# Varying a minibinder against SsrA-binding protein

SsrA-binding protein is a bacterial protein that helps rescue stalled ribosomes. The site considered here spans several strands and their neighbouring loops and helices, mixing nonpolar surface with positively charged side chains.

Target sequence: MYTNRRAHFEYELLERFEAGISLTGSEVKSIRAGGVDFRDAFARLVNGNVELEGLYIPPYKDATYNNHEPRRTRRLLLHREEIRKLQRSLEQKGLTLVPTKLYAKGRRFKVELAVGRGKKLHDKRASEREREAKREMREA

Starting design, a 68-residue minibinder with three helices: SAEIERELRDELLDLFQPVFDKAGGRGMRIIDAMQEQAAKAETSEEFAQAQRDAIAAMKALLEWQARQ

Co-folded model of the target and the binder:
């Protein structure tokens, strides 16, 4: 299971959705080998469909041909009612759609998406200081 | 219903990997056509029909591939 810890730091995460993700064979093997990077990943609505952009899945080192483009745009599959709800939510200024998890469910991979509101810089710094202070107290 | 859409979505995901691996980008074109049809859907049944059509297309492509 992969978790996007940067998303929790940068955004106040609101509603979450489970999406299917269209993967190639080399991508599935690569995810199982590790190294998925969410750093530049985000999702967007395009003509009533959800696309995941910027997710890095490393090339599979033993693939000879049909290796994937590591950051290709991937199609996400959601329910019709979820897409409609996202259309309404994302009309609001300052909201974005970000991937928070990539995980196996049976033999399939799923992506958790979250609607996120960007945090202000001083809120991020205060959260960091509180977390560090708590850790230092515990170690004392 | 949401249960039917989830089952259809999961079947599509199961079919996409072998279609892409064996037939290259034809799987992507099937998904693109499905998404265009689904974007025009006015009811949940029309949305589900777009998924069923894509599933049928992917199965047909795999059967054609198997005979080559």
């Amino acid at each position: 299971m992969y978790t996007n810890r940067r998303a929790h730091f940068e955004y106040e995460l609101l509603e979450r959705f489970e999406a299917g993700i269209s993967l190639t064979g080399s991508e599935v093997k690569s995810i199982r080998a590790g190294g998925v990077d969410f750093r530049d990943a985000f999702a967007r609505l395009v003509n009533g469909n959800v696309e995941l952009e910027g997710l890095y899945i490393p090339p599979y080192k033993d693939a000879t041909y049909n290796n994937h483009e590591p950051r290709r745009t991937r199609r996400l599959l959601l329910h019709r009612e979820e897409i409609r709800k996202l259309q309404r939510s994302l009309e609001q200024k300052g909201l974005t759609l970000v991937p928070t998890k990539l995980y196996a469910k049976g033999r399939r991979f799923k992506v958790e998406l979250a609607v996120g509101r960007g945090k202000k810089l001083h809120d991020k710094r205060a959260s960091e200081r509180e977390r560090e202070a708590k850790r230092e107290m515990r170690e004392a | 219903s949401a249960e039917i859409e989830r089952e259809l979505r999961d079947e599509l995901l199961d079919l996409f990997q072998p279609v892409f691996d064996k037939a290259g980008g034809r799987g992507m074109r099937i998904i693109d056509a499905m998404q265009e049809q689904a974007a025009k859907a006015e009811t949940s049944e029309e949305f589900a029909q777009a998924q069923r059509d894509a599933i049928a297309a992917m199965k047909a492509l795999l059967e054609w591939q198997a005979r080559q």

All structures and effects on binding described here come from computation, not experiment. Each step makes replacements in the reference, meaning the best binder so far, and is compared with it.

## Step 1: Q35E

Q: Gln35, in the binder's second helix, rests against target Asn49 and hydrogen-bonds to it through its own backbone. What does glutamate do here?

A: Computed binding drops sharply, and no reliable binding arrangement emerges. The position may tolerate a neutral amide better than a charge.

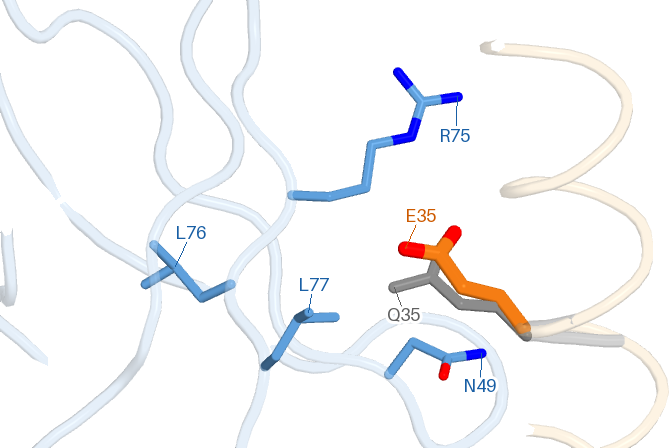
Q35E overlaid on the reference pose, with the old side chain gray, the new one orange, and target Asn49, Arg75, Leu76 and Leu77 blue. The close-ups each come from a single predicted structure, whose polar contacts are dashed; the text goes by what most predictions agree on, which may be fewer bonds.

## Step 2: D21S/E42Q

Q: Binder Asp21, in helix 1, hydrogen-bonds to the backbone of target Gly25, while the backbone of binder loop residue Glu42 bonds to target Arg80. What if both become neutral?

A: The modelled interaction gets much weaker, leaving the binder's placement uncertain. Losing negative charge beside a basic target could matter, but neither replacement is isolated.

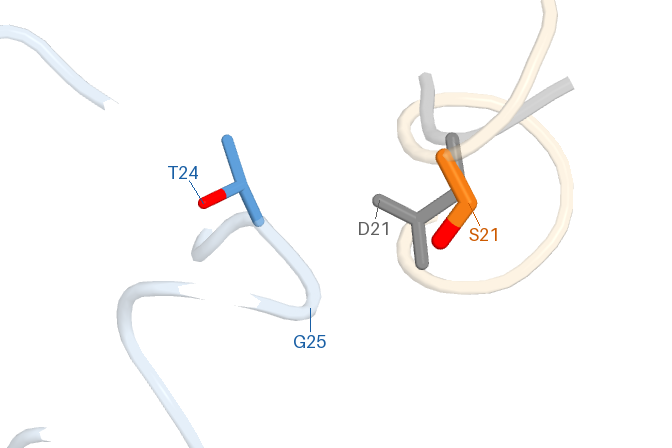
D21S beside target Thr24 and Gly25.

## Step 3: E42Y

Q: How does tyrosine compare with binder Glu42, whose backbone meets target Arg80?

A: It underperforms badly in silico, without a dependable pose. A backbone bond doesn't explain this, though the acid may supply longer-range attraction.

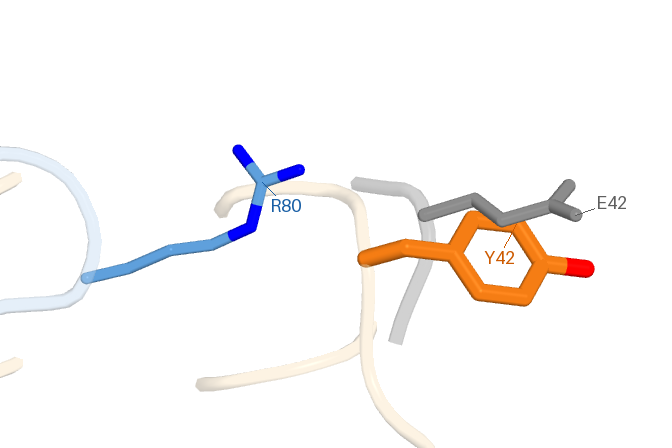
E42Y overlaid on the reference pose near target Arg80.

## Step 4: D14T

Q: Binder Asp14, in helix 1, lies against target Arg108 and forms a salt bridge with it. What happens with threonine?

A: The replacement is expected to reduce affinity greatly. Docking becomes uncertain, plausibly because neutral threonine cannot keep the charge pair.

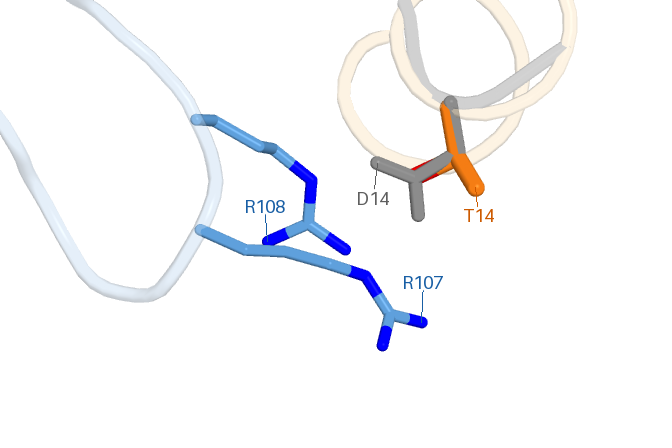
D14T overlaid on the reference pose near target Arg107 and Arg108.

## Step 5: R9P

Q: Binder Arg9, in helix 1, touches target Leu77 and sits near the like charge of target Lys110. How does proline fare?

A: It is predicted to weaken binding severely, and no clear pose remains. Proline lacks a backbone amide hydrogen and probably disturbs the helix.

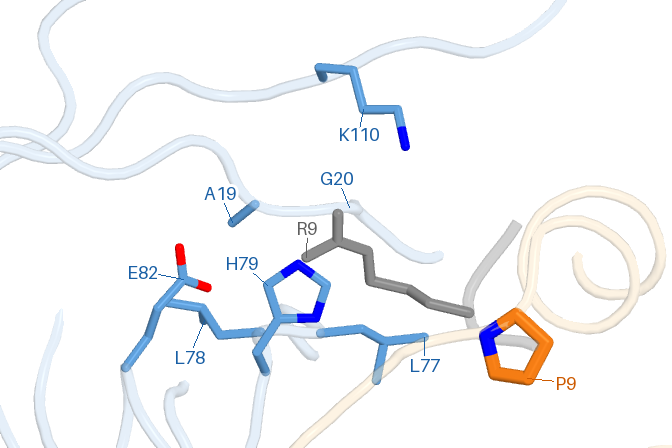
R9P overlaid on the reference pose near target Gly20, Leu77 and Lys110.

## Step 6: R6K

Q: Binder Arg6, in helix 1, leans on target His79. What about lysine, which has the same charge?

A: Computed binding falls steeply, with no settled placement. Arginine's flat guanidinium group may suit the histidine ring better than an amine does.

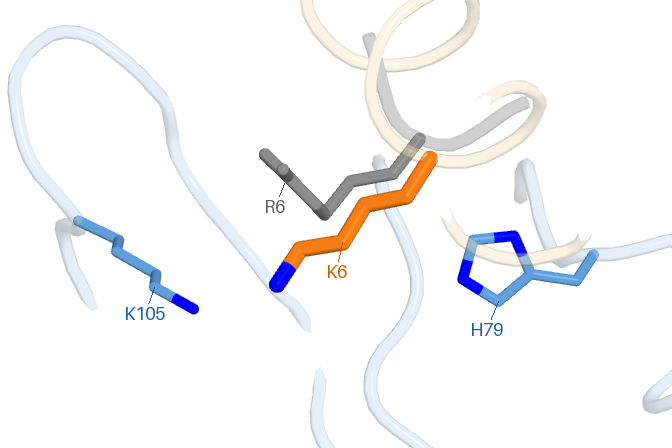
R6K with target His79 and Lys105.

## Step 7: F16Q

Q: Binder Phe16, in helix 1, covers target loop residues Ser22 and Leu23. What does glutamine change?

A: The modelled interaction becomes far weaker and its geometry unreliable. A flexible polar side chain probably cannot replace the ring's broad nonpolar surface.

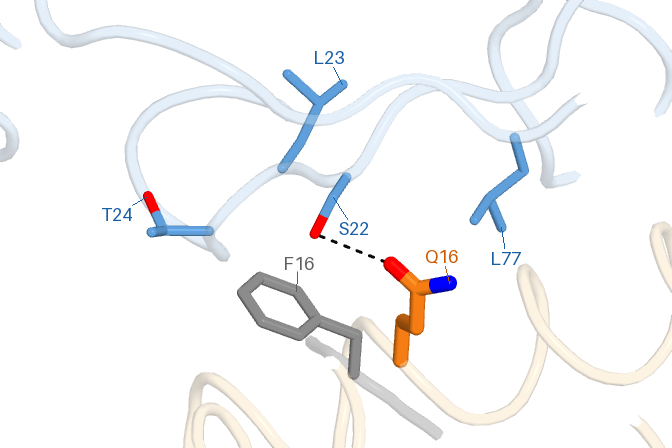
F16Q with target Ser22, Leu23, Thr24 and Leu77.

## Step 8: R9P/F20M

Q: In binder helix 1, Arg9 meets target Leu77 and Phe20 meets target Thr24. What follows from proline and methionine together?

A: The pair underperforms heavily in silico, with no convincing pose. Proline alone already does this, so methionine's effect is unknown.

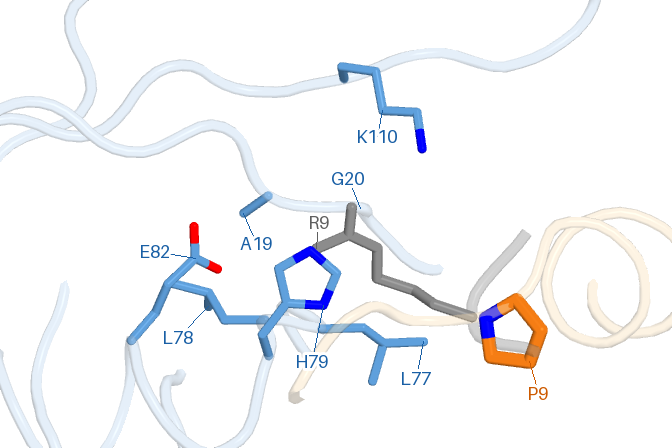
R9P from the double variant, overlaid on the reference pose near target Gly20, Leu77 and Lys110.

## Step 9: Q17I

Q: Binder Gln17, in helix 1, sits against target Gly25. How does branched, nonpolar isoleucine compare?

A: It is predicted to strengthen binding, and Q17I joins the reference. Ile17 only grazes target Leu23, Thr24, Gly25 and Val28, while binder Arg6 loses its packing with target His79. Isoleucine may suit this partly nonpolar patch, though such light contacts don't fully explain the gain.

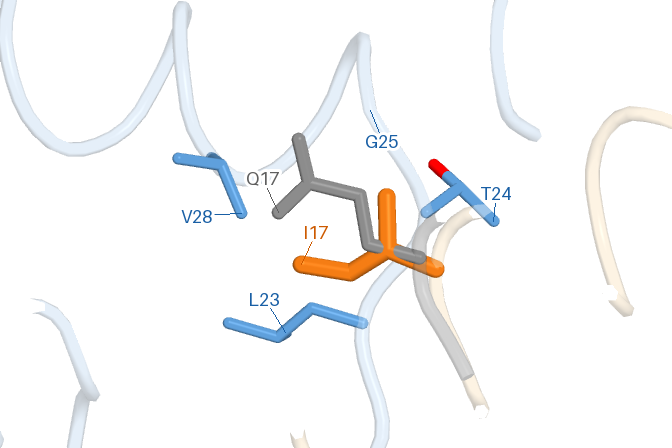
Q17I with target Leu23, Thr24, Gly25 and Val28.

## Step 10: E5Q/D32I

Q: Binder Glu5, in helix 1, hydrogen-bonds to the backbone of target Arg80. Binder Asp32, in helix 2, forms a salt bridge with target Arg75. What if both acids go?

A: Computed binding goes up greatly, and both replacements carry forward. Gln5 keeps the hydrogen bond, and Ile32 lies against target Arg75, perhaps favoring its hydrocarbon stem.

Elsewhere, binder Arg6 regains its packing with target His79 and adds a hydrogen bond, and binder Arg9 reaches target Gly20. Binder Asp10 and Asp21 lose hydrogen bonds to target Arg108 and Gly25, respectively. The binder seems to settle differently, and neither replacement can take sole credit.

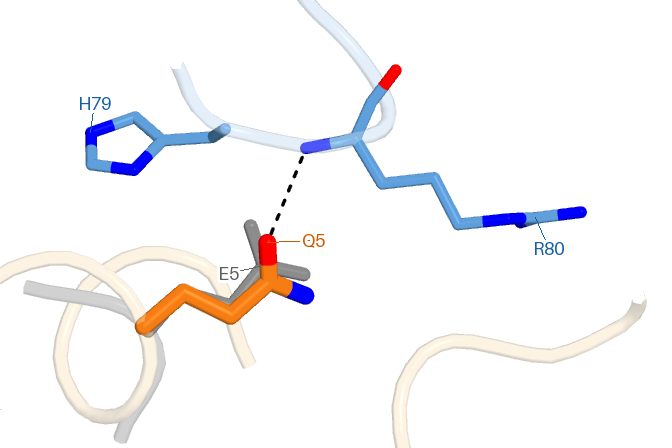
E5Q with target His79 and Arg80.

## Step 11: R9K/F20L

Q: Binder Arg9 now touches target Gly20 and Leu77, bonds to the backbones of target Glu18 and Leu77, and pairs with that glutamate's charge. Binder Phe20 still meets target Thr24. How do lysine and leucine perform?

A: They are expected to reduce affinity substantially, and the pose becomes doubtful. Arginine's hydrogen bonding, the aromatic ring, or both may be missed.

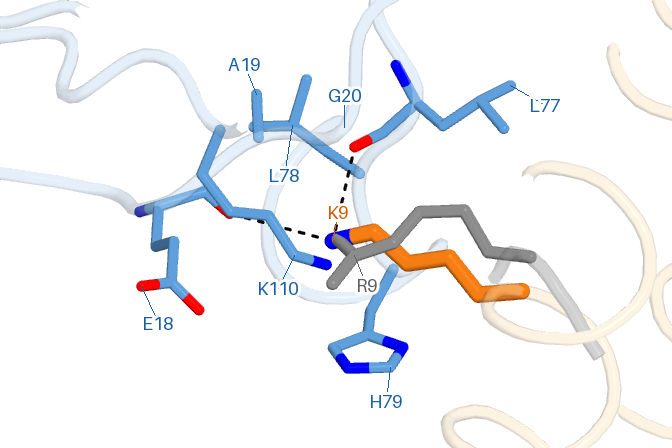
R9K with target Glu18, Gly20, Leu77 and Lys110.

## Step 12: P18E

Q: Binder Pro18, in helix 1, makes no lasting contact with the target. What does glutamate bring?

A: The modelled interaction gets much weaker, with no trustworthy placement. Contacts offer no explanation, although proline might shape the helix usefully here.

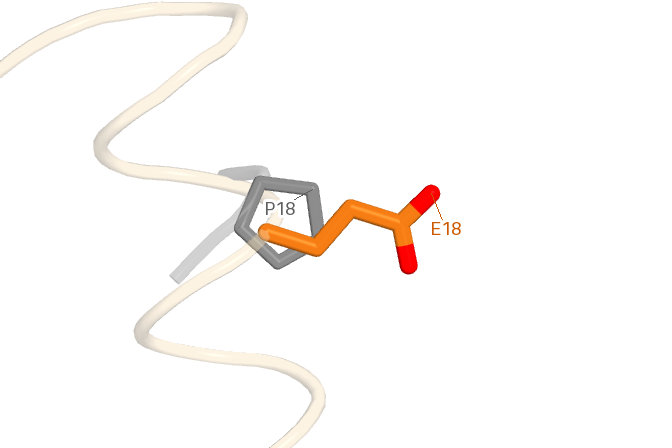
P18E overlaid on the reference pose, with no target residue close enough to draw.

## Step 13: R9D/L13I

Q: Binder Arg9 pairs with target Glu18 near target Lys110, and binder Leu13 nestles among target Gly20, Ile21, Ser22 and Leu77. What do aspartate and isoleucine do?

A: Computed binding goes far down, leaving the complex poorly defined. Aspartate could repel target Glu18, or isoleucine's earlier branch could spoil the fit.

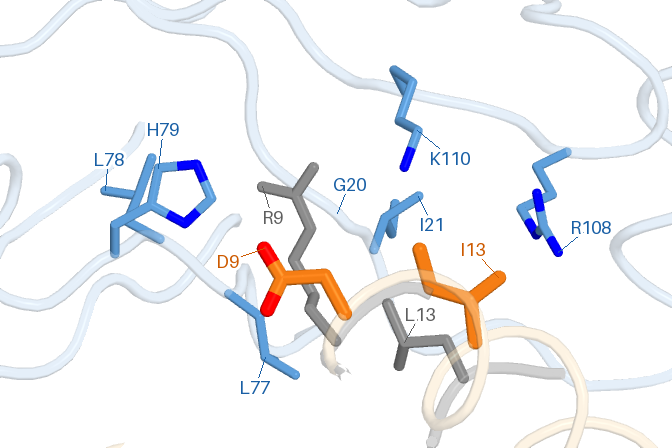
R9D/L13I overlaid on the reference pose near target Gly20, Ile21, Leu77 and Lys110.

## Step 14: F20D/D21L

Q: Binder Phe20 rests on target Thr24, while binder Asp21 now just brushes target Gly25. What if the nonpolar and acidic positions trade places?

A: This is predicted to weaken binding drastically, and no firm pose results. Losing the ring or moving the acid could each contribute.

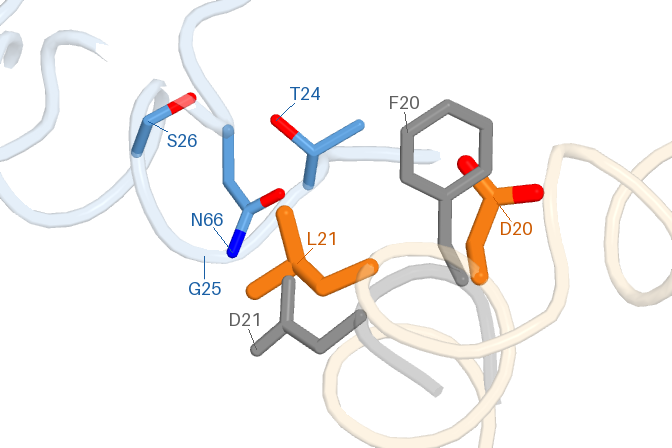
F20D/D21L overlaid on the reference pose near target Thr24, Gly25, Ser26 and Asn66.

## Step 15: F47W

Q: Binder Phe47, in helix 3, fits against target His79, Arg80 and Ile83. How does a larger aromatic compare?

A: Tryptophan underperforms by a wide margin in silico. Its placement is unresolved, perhaps because the double ring is too bulky.

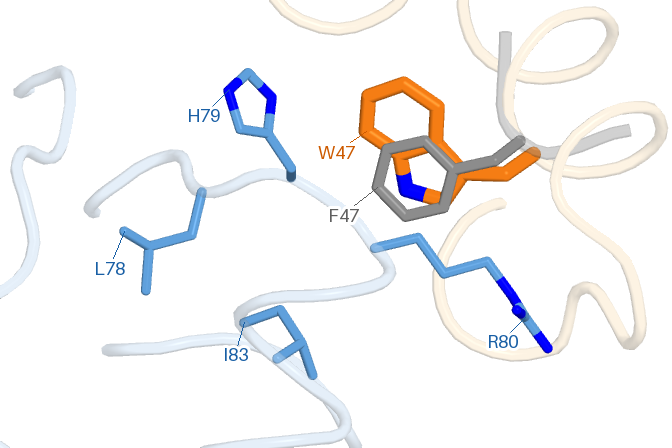
F47W with target Leu78, His79, Arg80 and Ile83.

## Step 16: D21Y

Q: Binder Asp21 only skims target Gly25. What happens with tyrosine?

A: Expected affinity is greatly reduced, with no reliable pose. Every tested variant lacking this aspartate fares poorly, suggesting that its charge matters beyond direct contact.

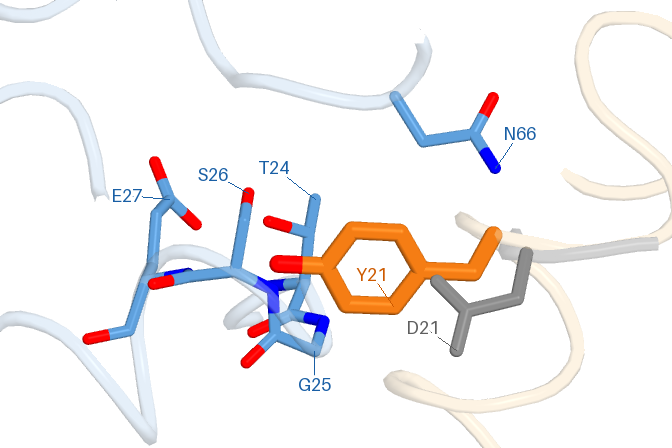
D21Y overlaid on the reference pose near target Thr24, Gly25, Glu27 and Asn66.

## Step 17: S44D

Q: Binder Ser44, at the start of helix 3, makes faint contact with target Arg80. What does aspartate do?

A: It is expected to enhance affinity, and S44D enters the reference. Asp44 forms a salt bridge with target Arg80, which likely accounts for the gain.

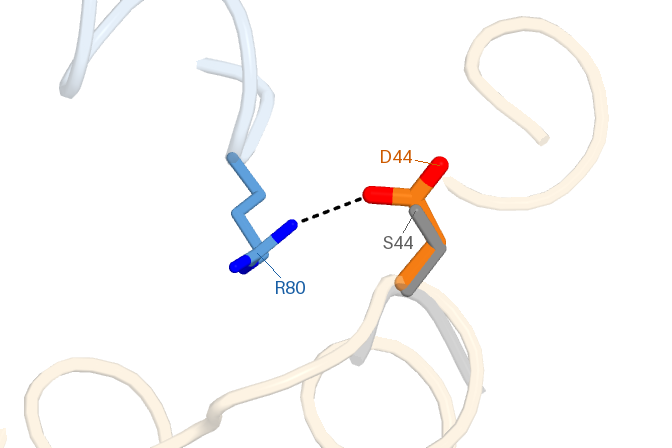
S44D with target Arg80.

## Step 18: M28D/T43Q

Q: Binder Met28, in helix 2, lightly touches target Arg72 and Arg75, and binder loop residue Thr43 grazes target Arg80. How do aspartate and glutamine fare?

A: Computed binding drops heavily, and docking is uncertain. Those slight contacts don't explain it, though either replacement might disturb the binder's own fold.

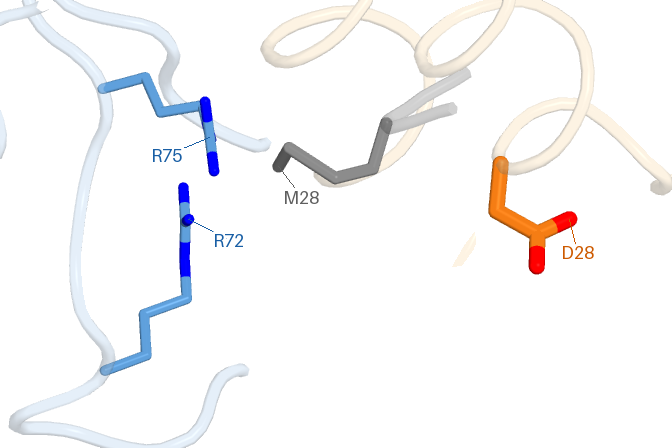
M28D overlaid on the reference pose near target Arg72 and Arg75.

## The final design: E5Q/Q17I/D32I/S44D

The best design is the reference from step 17, which far outperforms the start in silico and has a confidently predicted interface.

Final sequence: SAEIQRELRDELLDLFIPVFDKAGGRGMRIIIAMQEQAAKAETDEEFAQAQRDAIAAMKALLEWQARQ

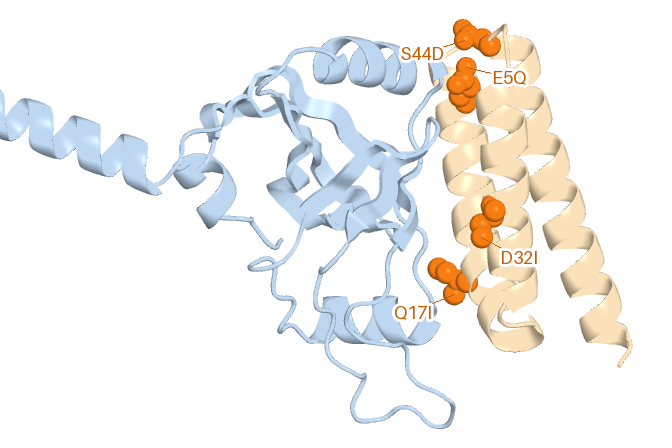
The final complex, with the target pale blue, the binder pale orange, and side chains that differ from the start as orange spheres.

## What this target wants

The predictions favor a first helix that lays Leu13, Phe16 and Phe20 across target Gly20 through Thr24 and Leu77, with nonpolar Ile17 alongside. They also favor binder Arg6 against target His79, binder Arg9 against target Gly20 and Leu77, and a phenylalanine-sized ring at binder position 47.

Acids are favored at particular places: binder Asp10 and Asp14 facing the target's Arg107, Arg108 and Lys110 cluster, and binder Asp44 facing target Arg80. Near target Arg75, the preferred design instead uses uncharged Ile32 and Gln35, the former tested only together with binder Gln5.

The predictions argue against giving the binder proline at position 9, lysine at 6, glutamine at 16, glutamate at 35 or tryptophan at 47. They also favor keeping its Asp14, Pro18, Asp21 and Glu42, even where the side chain makes little direct contact.